# Binding the acidic helix-and-loop edge of a PaaI family thioesterase

The target is a PaaI family thioesterase from Halobacteriales, and the site is one edge of it: a helix, the loop after it and the start of a strand. The chemical problem is charge. Acidic side chains crowd this edge, with only a few greasy patches between them, so a binder must answer the negative charge while still finding something to pack against. The binder here is a 72-residue minibinder made of helices.

Structures and outcomes alike are computed: a model predicted each interface and scored it, and nothing was measured.

Target sequence: MPASEELERELQEHGLFHWLDLDIVTVEPGRAVFDLPFDEKFANVSSGTVHGGITATVIDTASGFALRSTFEDPARAALTTTDLNVRYVRPARGDLRVSAEVVRAGSSMGVTECEVTTAHEGEASDASRSSSDERSESDGGERKVVATGGTTYRLFKDGGADGTDGGADGADTDAAADED

Starting binder: SLQAMLAFKREFRALERAMKASKDPERVEELYRQIMALLERDFARGNLTPKVFEGYAERARQVAEVAKARLQ

Folding the sequences together gives this model.
């Protein structure tokens, strides 16, 4: 089964990912891009911007899938977030896109970097600008950064990742762990 | 496939948003029927597992209930 079909099934079947309603834009080894369609359930009551916790959640989600896309058997690997870093740059309005790239994929640790963008500021152009209002060229397709971040993961690989029983994994584990 | 699933999700969200924005209970009922037909179609095509179908169906029910309650 193609990796993208497995990912989509996981997005649909996992309660949190289904609730987020993420759309896959790109999945390739070491890189994952998702769209998060805006929903009022994500919005801060006072400002209408997407809650910063949602932004952090999509960074962690995209990062995990980006890292898993480098694995030969993603379904058998477990990831535990050990560090999640988010730098909020602009108010997150409207639909968001998260892009995650693997910085390092080791045997027991993984590191990603991410950028969250919006296609447009999400606000209507300032109507007081005049009836012609098309003076703002920034409303045409330009993506603005709303957050940057990254995630560090601990990896737990099933099927002999720790293989001291003479499997090939045991030899790999020793070699990878000790060369640093 | 991924394209079929993306198309389904976009159609679902469009109908869902239309239900939320509706000012007419009859329109809400019509849109709910359209969402359920969409769900059944994509389930028959193999795009949705039973668990995913149920999740979307419950989501559509909740949106329709809230929309009707708001219009009372």
């Amino acid at each position: 089964m193609p990796a993208s079909e497995e990912l989509e099934r996981e997005l649909q079947e996992h309660g949190l990912f289904h609730w987020l309603d993420l759309d896959i834009v790109t999945v390739e080894p070491g890189r994952a891009v998702f769209d998060l369609p805006f929903d009022e359930k994500f919005a801060n009551v006072s400002s209408g911007t997407v809650h910063g916790g949602i932004t952090a959640t999509v960074i962690d989600t995209a990062s995990g899938f980006a890292l898993r896309s480098t694995f030969e058997d993603p379904a058998r690997a477990a990831l535990t977030t050990t560090d999640l870093n988010v730098r909020y740059v602009r108010p997150a309005r409207g639909d968001l896109r998260v892009s995650a790239e693997v910085v390092r994929a080791g045997s027991s640790m993984g590191v990603t970097e991410c950028e969250v963008t919006t296609a447009h500021e999400g606000e209507a152009s300032d109507a007081s600008r005049s009836s012609s209002d098309e003076r703002s060229e920034s409303d045409g397709g330009e993506r603005k950064v709303v957050a940057t971040g990254g995630t560090t993961y601990r990896l737990f690989k099933d099927g002999g990742a720790d293989g001291t029983d003479g499997g090939a994994d045991g030899a790999d584990t020793d070699a990878a762990a000790d060369e640093d | 496939s991924l394209q079929a699933m993306l198309a389904f999700k976009r159609e679902f969200r469009a109908l869902e948003r239309a239900m939320k924005a509706s000012k007419d209970p009859e329109r809400v009922e019509e849109l709910y029927r359209q969402i359920m037909a969409l769900l059944e179609r994509d389930f028959a095509r193999g795009n949705l597992t039973p668990k995913v179908f149920e999740g979307y169906a419950e989501r559509a029910r909740q949106v329709a209930e809230v929309a009707k309650a708001r219009l009372q």

In the starting model, the binder's helix 1 ran along target residues Asp21 to Asp39, with Lys9, Arg13 and Lys20 facing the acids and Leu2, Met5 and Leu6 packing near Glu8, Gln12, Asp23 and Ile24. Helix 3 and the loop before it covered Gln12, Glu13 and His18, and Arg59 reached Asp21. Each candidate below carried two changes and was compared with the reference, the best design so far.

## The basic face of helix 1

The first candidate was Lys9Arg/Arg17Met, and it ranked far worse, so the reference stood. Lys9 had paired with target Glu8 and Asp23 and hydrogen-bonded to the backbone of Leu22, while Arg17 had no steady contact. The new model gave no trustworthy placement for either side chain. Arginine keeps the positive charge, so if position 9 was to blame, the larger head group may have fitted poorly.

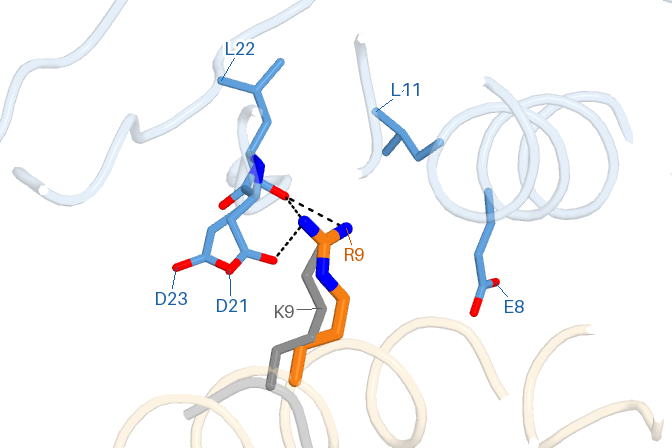
Close-up of Lys9Arg, with the old side chain in gray, the new one in orange and target residues Glu8, Leu11, Asp21, Leu22 and Asp23 in blue. Only one of the repeated predictions is pictured each time, with dashes for its possible hydrogen bonds; the description keeps to bonds found in a majority of the models.

Next came Lys20Glu/Phe43Leu, computed to be strongly unfavorable and not kept. Lys20 had formed a salt bridge with target Asp39; Phe43, on helix 2, had touched nothing steadily. The predicted pose was again too uncertain to read. A glutamate facing Asp39 would put negative against negative, which probably contributed.

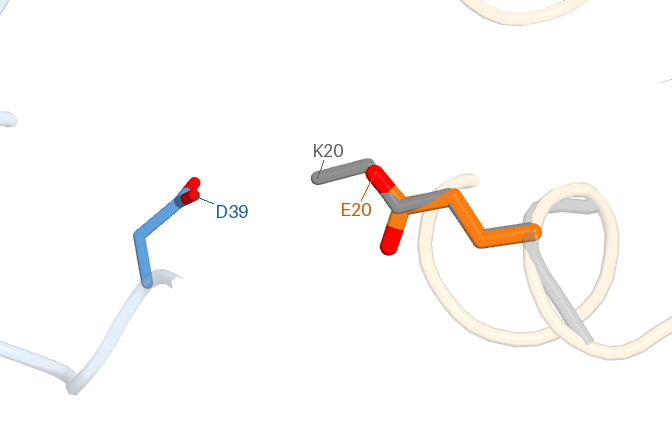
Close-up of Lys20Glu laid onto the earlier design's pose, with target residue Asp39.

## Helix 3 and the loop before it

Thr49Gln/Arg59Asn ranked worse, and the reference did not change. Thr49 had hydrogen-bonded to target Glu13, but Gln49 only grazed Arg9. Arg59 had bridged to Asp21, whereas Asn59 made slight contact with His18. The binder's Arg13 gained a hydrogen bond to the backbone of Asp21, evidently too little to compensate. Asparagine has no charge to offer an aspartate, a likely part of the loss.

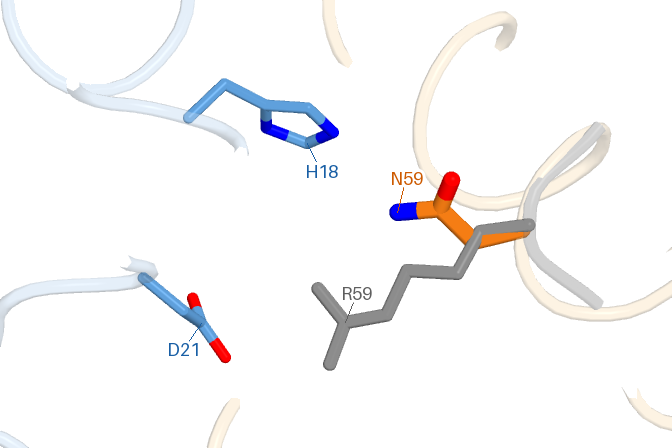
Close-up of Arg59Asn, with target residues His18 and Asp21.

## The greasy start of helix 1

Met5Val/Leu6Phe ranked better and became the reference. Val5 still packed on target Glu8 but let go of Gln12, and Phe6 gave up Leu6's packing on Asp23 for a light touch on Glu8. Meanwhile the binder's Leu2 picked up packing on Ser4 and Glu5. Those new contacts may have helped, but the contact picture is mixed and doesn't show which change mattered.

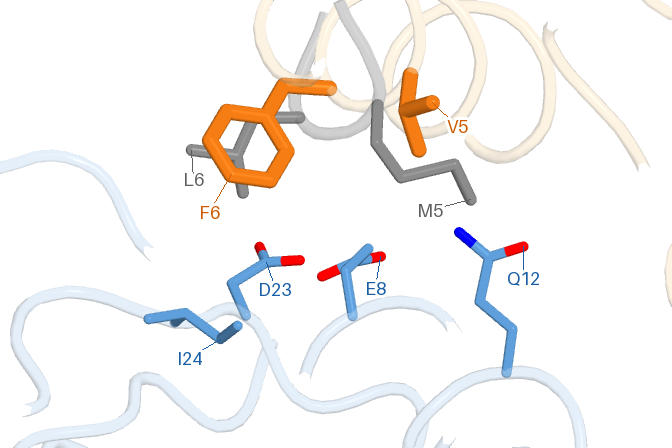
Close-up of Met5Val/Leu6Phe, with target residues Glu8, Gln12, Asp23 and Ile24.

## Across both helices

Lys9Tyr/Arg59Asn was computed to be unfavorable, and the reference was retained. The binder settled into a different pose, in which Tyr9 packed on target Leu11, Phe17 and Ile24, and Asn59 packed on Glu13. The salt bridges from Lys9 to Glu8 and Asp23, and from Arg59 to Asp21, were gone. The new greasy contacts apparently did not repay the lost charge pairing.

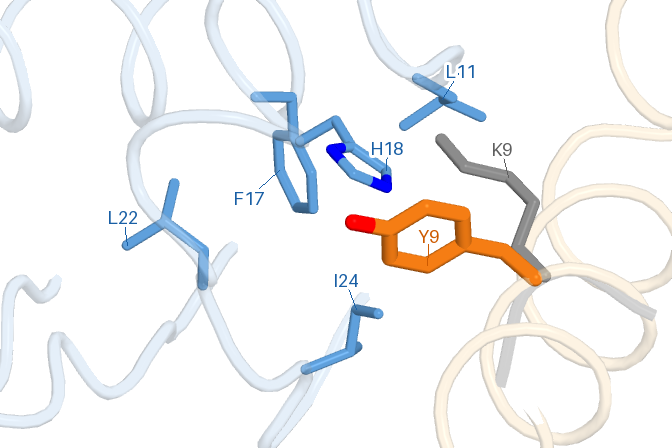
Close-up of Lys9Tyr, with the old binder laid onto the new pose and target residues Leu11, Phe17, His18, Leu22 and Ile24.

With Gly55Asn/Ala64Tyr the candidate ranked better, and it was carried forward. Gly55 had only brushed target His18; Asn55 packed on it, and its side chain hydrogen-bonded to the backbone of Gln12 and Glu13. Position 64 had no steady target contact before or after. Separately, the binder's Glu16 no longer sat close to Asp39, a like charge. The polar asparagine side chain offers the plainest explanation, though Tyr64 was never tested apart from it.

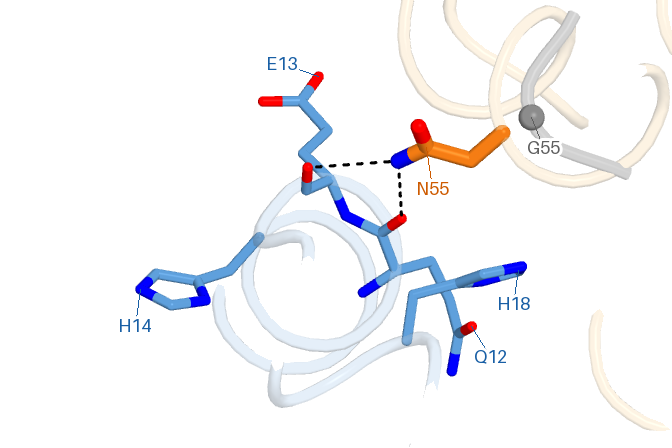
Close-up of Gly55Asn, with target residues Gln12, Glu13, His14 and His18.

Lys20Phe/Val52Glu then ranked far worse and was dropped. Lys20 had been paired with target Asp39, and Val52 had packed on Gln12 and Glu13; neither replacement had a dependable modelled position. Both changes work against an acidic surface, since phenylalanine removes a positive charge and glutamate adds a negative one near Glu13.

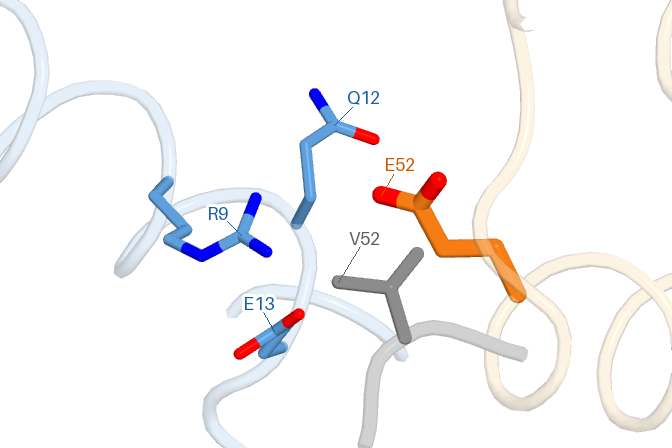
Close-up of Val52Glu, with target residues Arg9, Gln12 and Glu13.

Phe6Leu/Val52Gly, which restored the original leucine at position 6, ranked better and became the new reference. Leu6 packed on target Asp23 again, Leu2 moved from Ser4, Glu5 and Glu8 to Ile24, and Arg13 packed on Pro37. On the debit side, Gly52 kept only faint contact with Gln12 and Glu13, and Glu16 was back beside Asp39. The gains along helix 1 may have outweighed those losses, but the two changes cannot be separated.

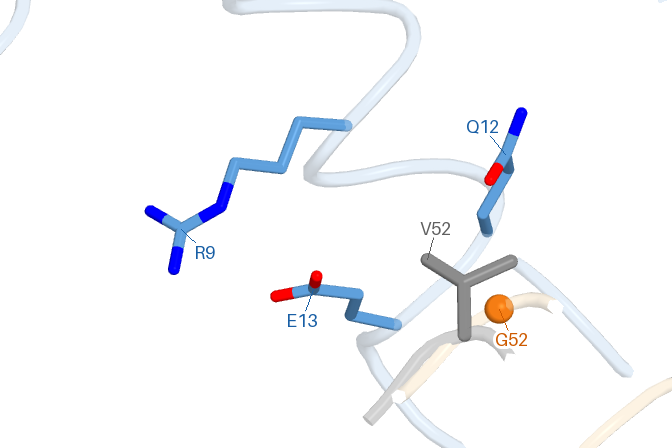
Close-up of Val52Gly, with target residues Arg9, Gln12 and Glu13.

## Lys9 and Arg13 together

Lys9Trp/Arg13Phe was computed to be highly unfavorable, leaving the reference in place. By this stage Lys9 bridged to target Glu8 and hydrogen-bonded to the backbone of Leu22, while Arg13 bridged to Asp21 and Asp23 and packed on Pro37. No reliable pose emerged for the two aromatics. Removing two positive charges from an acidic surface is a reasonable suspect.

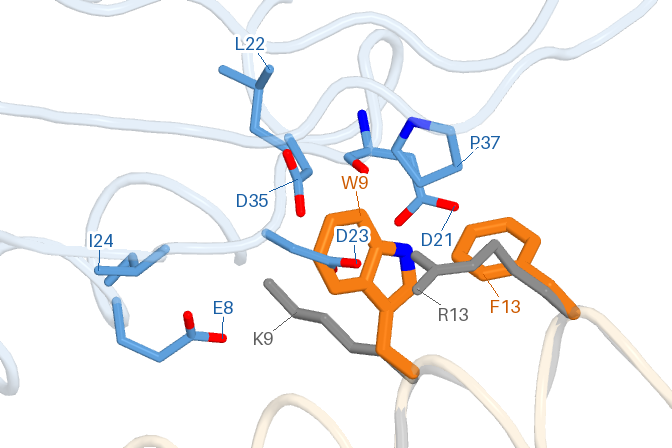
Close-up of Lys9Trp/Arg13Phe laid onto the earlier design's pose, with target residues Glu8, Asp21, Leu22, Asp23, Ile24, Asp35 and Pro37.

Lys9His/Arg13Val replaced the same pair with smaller side chains. It also ranked far worse, and the reference held. Once more the model could not place the new residues with confidence. Histidine is mostly uncharged at neutral pH and valine always is, so the same loss of charge would account for this result too.

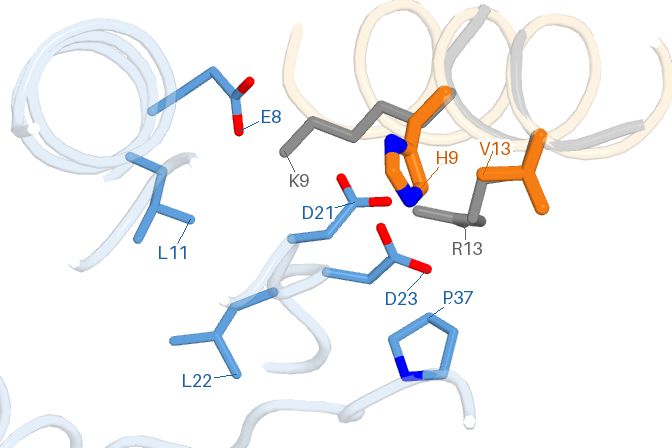
Close-up of Lys9His/Arg13Val laid onto the earlier design's pose, with target residues Glu8, Leu11, Asp21, Leu22, Asp23 and Pro37.

## Fine adjustments at both ends

Val5Ala/Leu48Phe ranked worse and was set aside. Ala5 still packed on target Glu8, Phe48 touched Gln12 as lightly as Leu48 had, and Lys9 even gained a salt bridge with Asp23. The contacts therefore don't explain the drop; alanine's smaller greasy surface is one possibility.

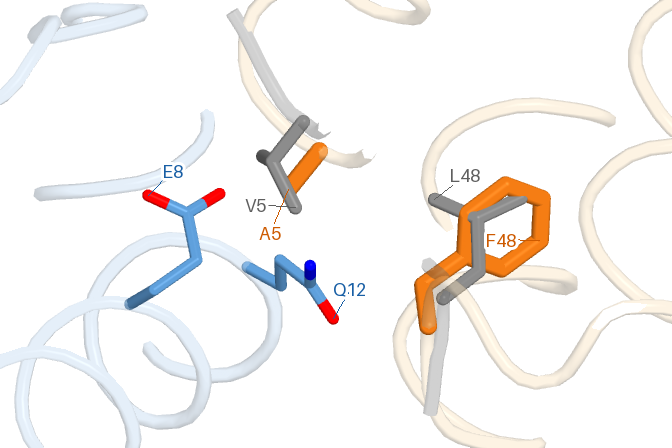
Close-up of Val5Ala/Leu48Phe, with target residues Glu8 and Gln12.

Lys9Arg/Lys51Tyr ranked worse as well, so the reference stayed. This time Arg9 could be placed: it hydrogen-bonded to the backbone of target Leu11 and Leu22 and packed on Leu11, but lost the salt bridge with Glu8. Tyr51 packed on Glu13 as Lys51 had. Elsewhere, Leu6 lost its packing on Asp23 and Arg13 its salt bridge with Asp21. Arginine's bulkier head group may have disturbed its neighbors.

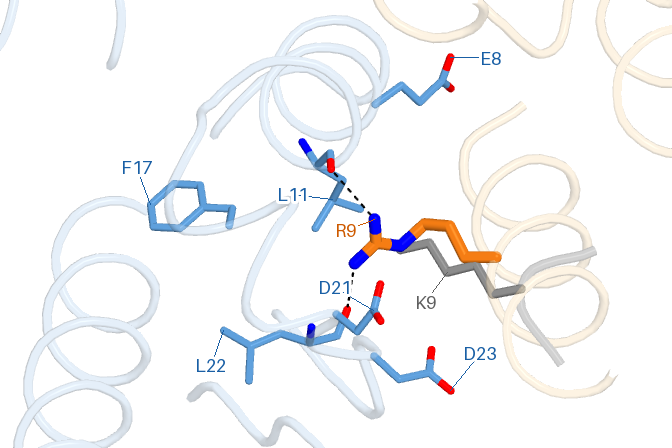
Close-up of Lys9Arg, with target residues Glu8, Leu11, Phe17, Asp21, Leu22 and Asp23.

Lys51Ser/Arg59Lys was computed to be unfavorable and went no further. Ser51 still packed on target Glu13, and Lys59 kept the salt bridge with Asp21, but Lys59 also lay close to the target's Lys41. That repulsion may have cost something. Tyr56 gained a hydrogen bond to Asp21, while Asn55 lost its bond to the backbone of Glu13.

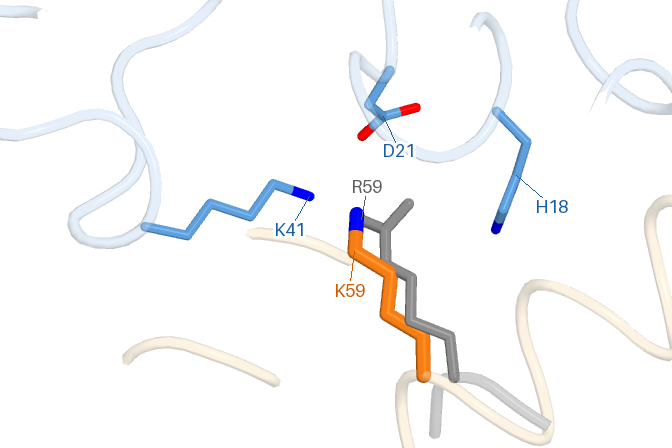
Close-up of Arg59Lys, with target residues His18, Asp21 and Lys41.

Leu2Met/Arg59His ranked worse, and the reference remained. Met2 packed on target Ser4 as well as Ile24, so contact at that end did not shrink. His59, however, only skimmed His18 where Arg59 had bridged to Asp21, and the missing charge pair is the likelier cause.

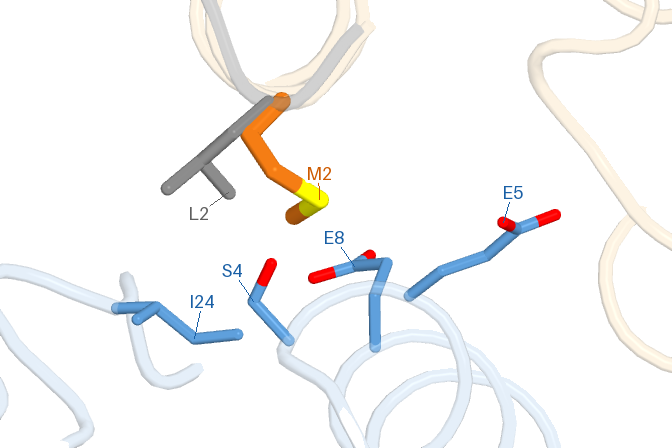
Close-up of Leu2Met, with target residues Ser4, Glu5, Glu8 and Ile24.

Leu6Met/Gly52Tyr ranked far worse and was rejected. Met6 still packed on target Asp23, and Tyr52 both packed on and hydrogen-bonded to Gln12. Lys9 and Tyr56 gained contacts with Asp23 and Asp21, while Asn55 lost its hydrogen bond to the backbone of Glu13. The contact changes do not account for so large a drop; tyrosine's bulk at position 52 may be a factor.

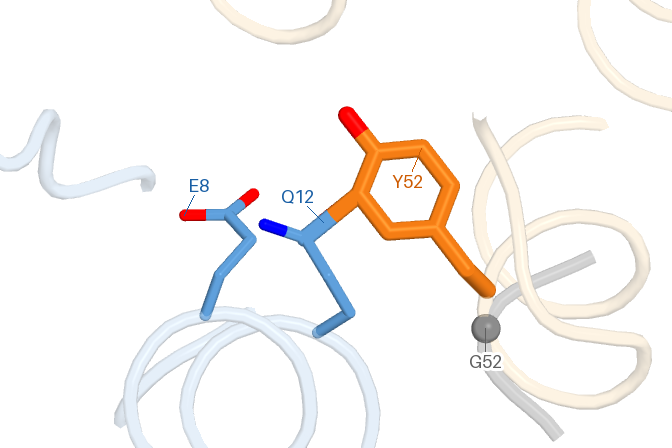
Close-up of Gly52Tyr, with target residues Glu8 and Gln12.

The best design was therefore the reference set by Phe6Leu/Val52Gly. It differs from the start by Met5Val, Val52Gly, Gly55Asn and Ala64Tyr, and ranked far better than the start.

Final binder: SLQAVLAFKREFRALERAMKASKDPERVEELYRQIMALLERDFARGNLTPKGFENYAERARQVYEVAKARLQ

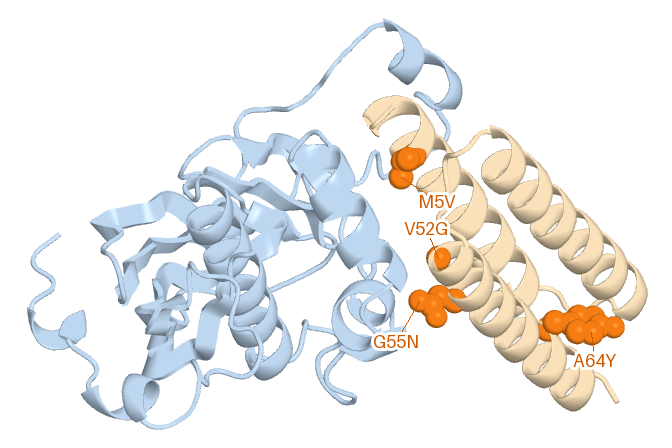
The whole final complex, with the target in pale blue, the binder in pale orange and the side chains that differ from the start as orange spheres.

## What this site wants from a binder

Every candidate carried two changes, so these lessons are what the predictions favor, not proof for single residues. Above all, the site wants positive charge on helix 1: Lys9 toward target Glu8, Arg13 toward Asp21 and Asp23, and Lys20 toward Asp39. No replacement at these positions ranked better, and at position 9 even arginine was no substitute for lysine. On helix 3, Arg59 suits Asp21; asparagine, histidine and lysine all appeared in candidates that ranked worse.

Around that charge, the predictions favor modest greasy side chains at the start of helix 1: leucine at 2 and 6, and valine at 5. Position 6 is the least settled, because phenylalanine and the return to leucine each arrived in a candidate that ranked better. Near target Gln12 and Glu13, asparagine at 55 is favored for its hydrogen bonds to the target's backbone, and glycine at 52 seems to suit a place where glutamate and tyrosine fared badly. Thr49 and Lys51 are best left alone on this evidence.

The things to avoid are acidic side chains facing the target's acids, aromatics in place of the basic residues on helix 1, and bulk at position 52. An added contact is not enough by itself, since several candidates gained one and still ranked worse.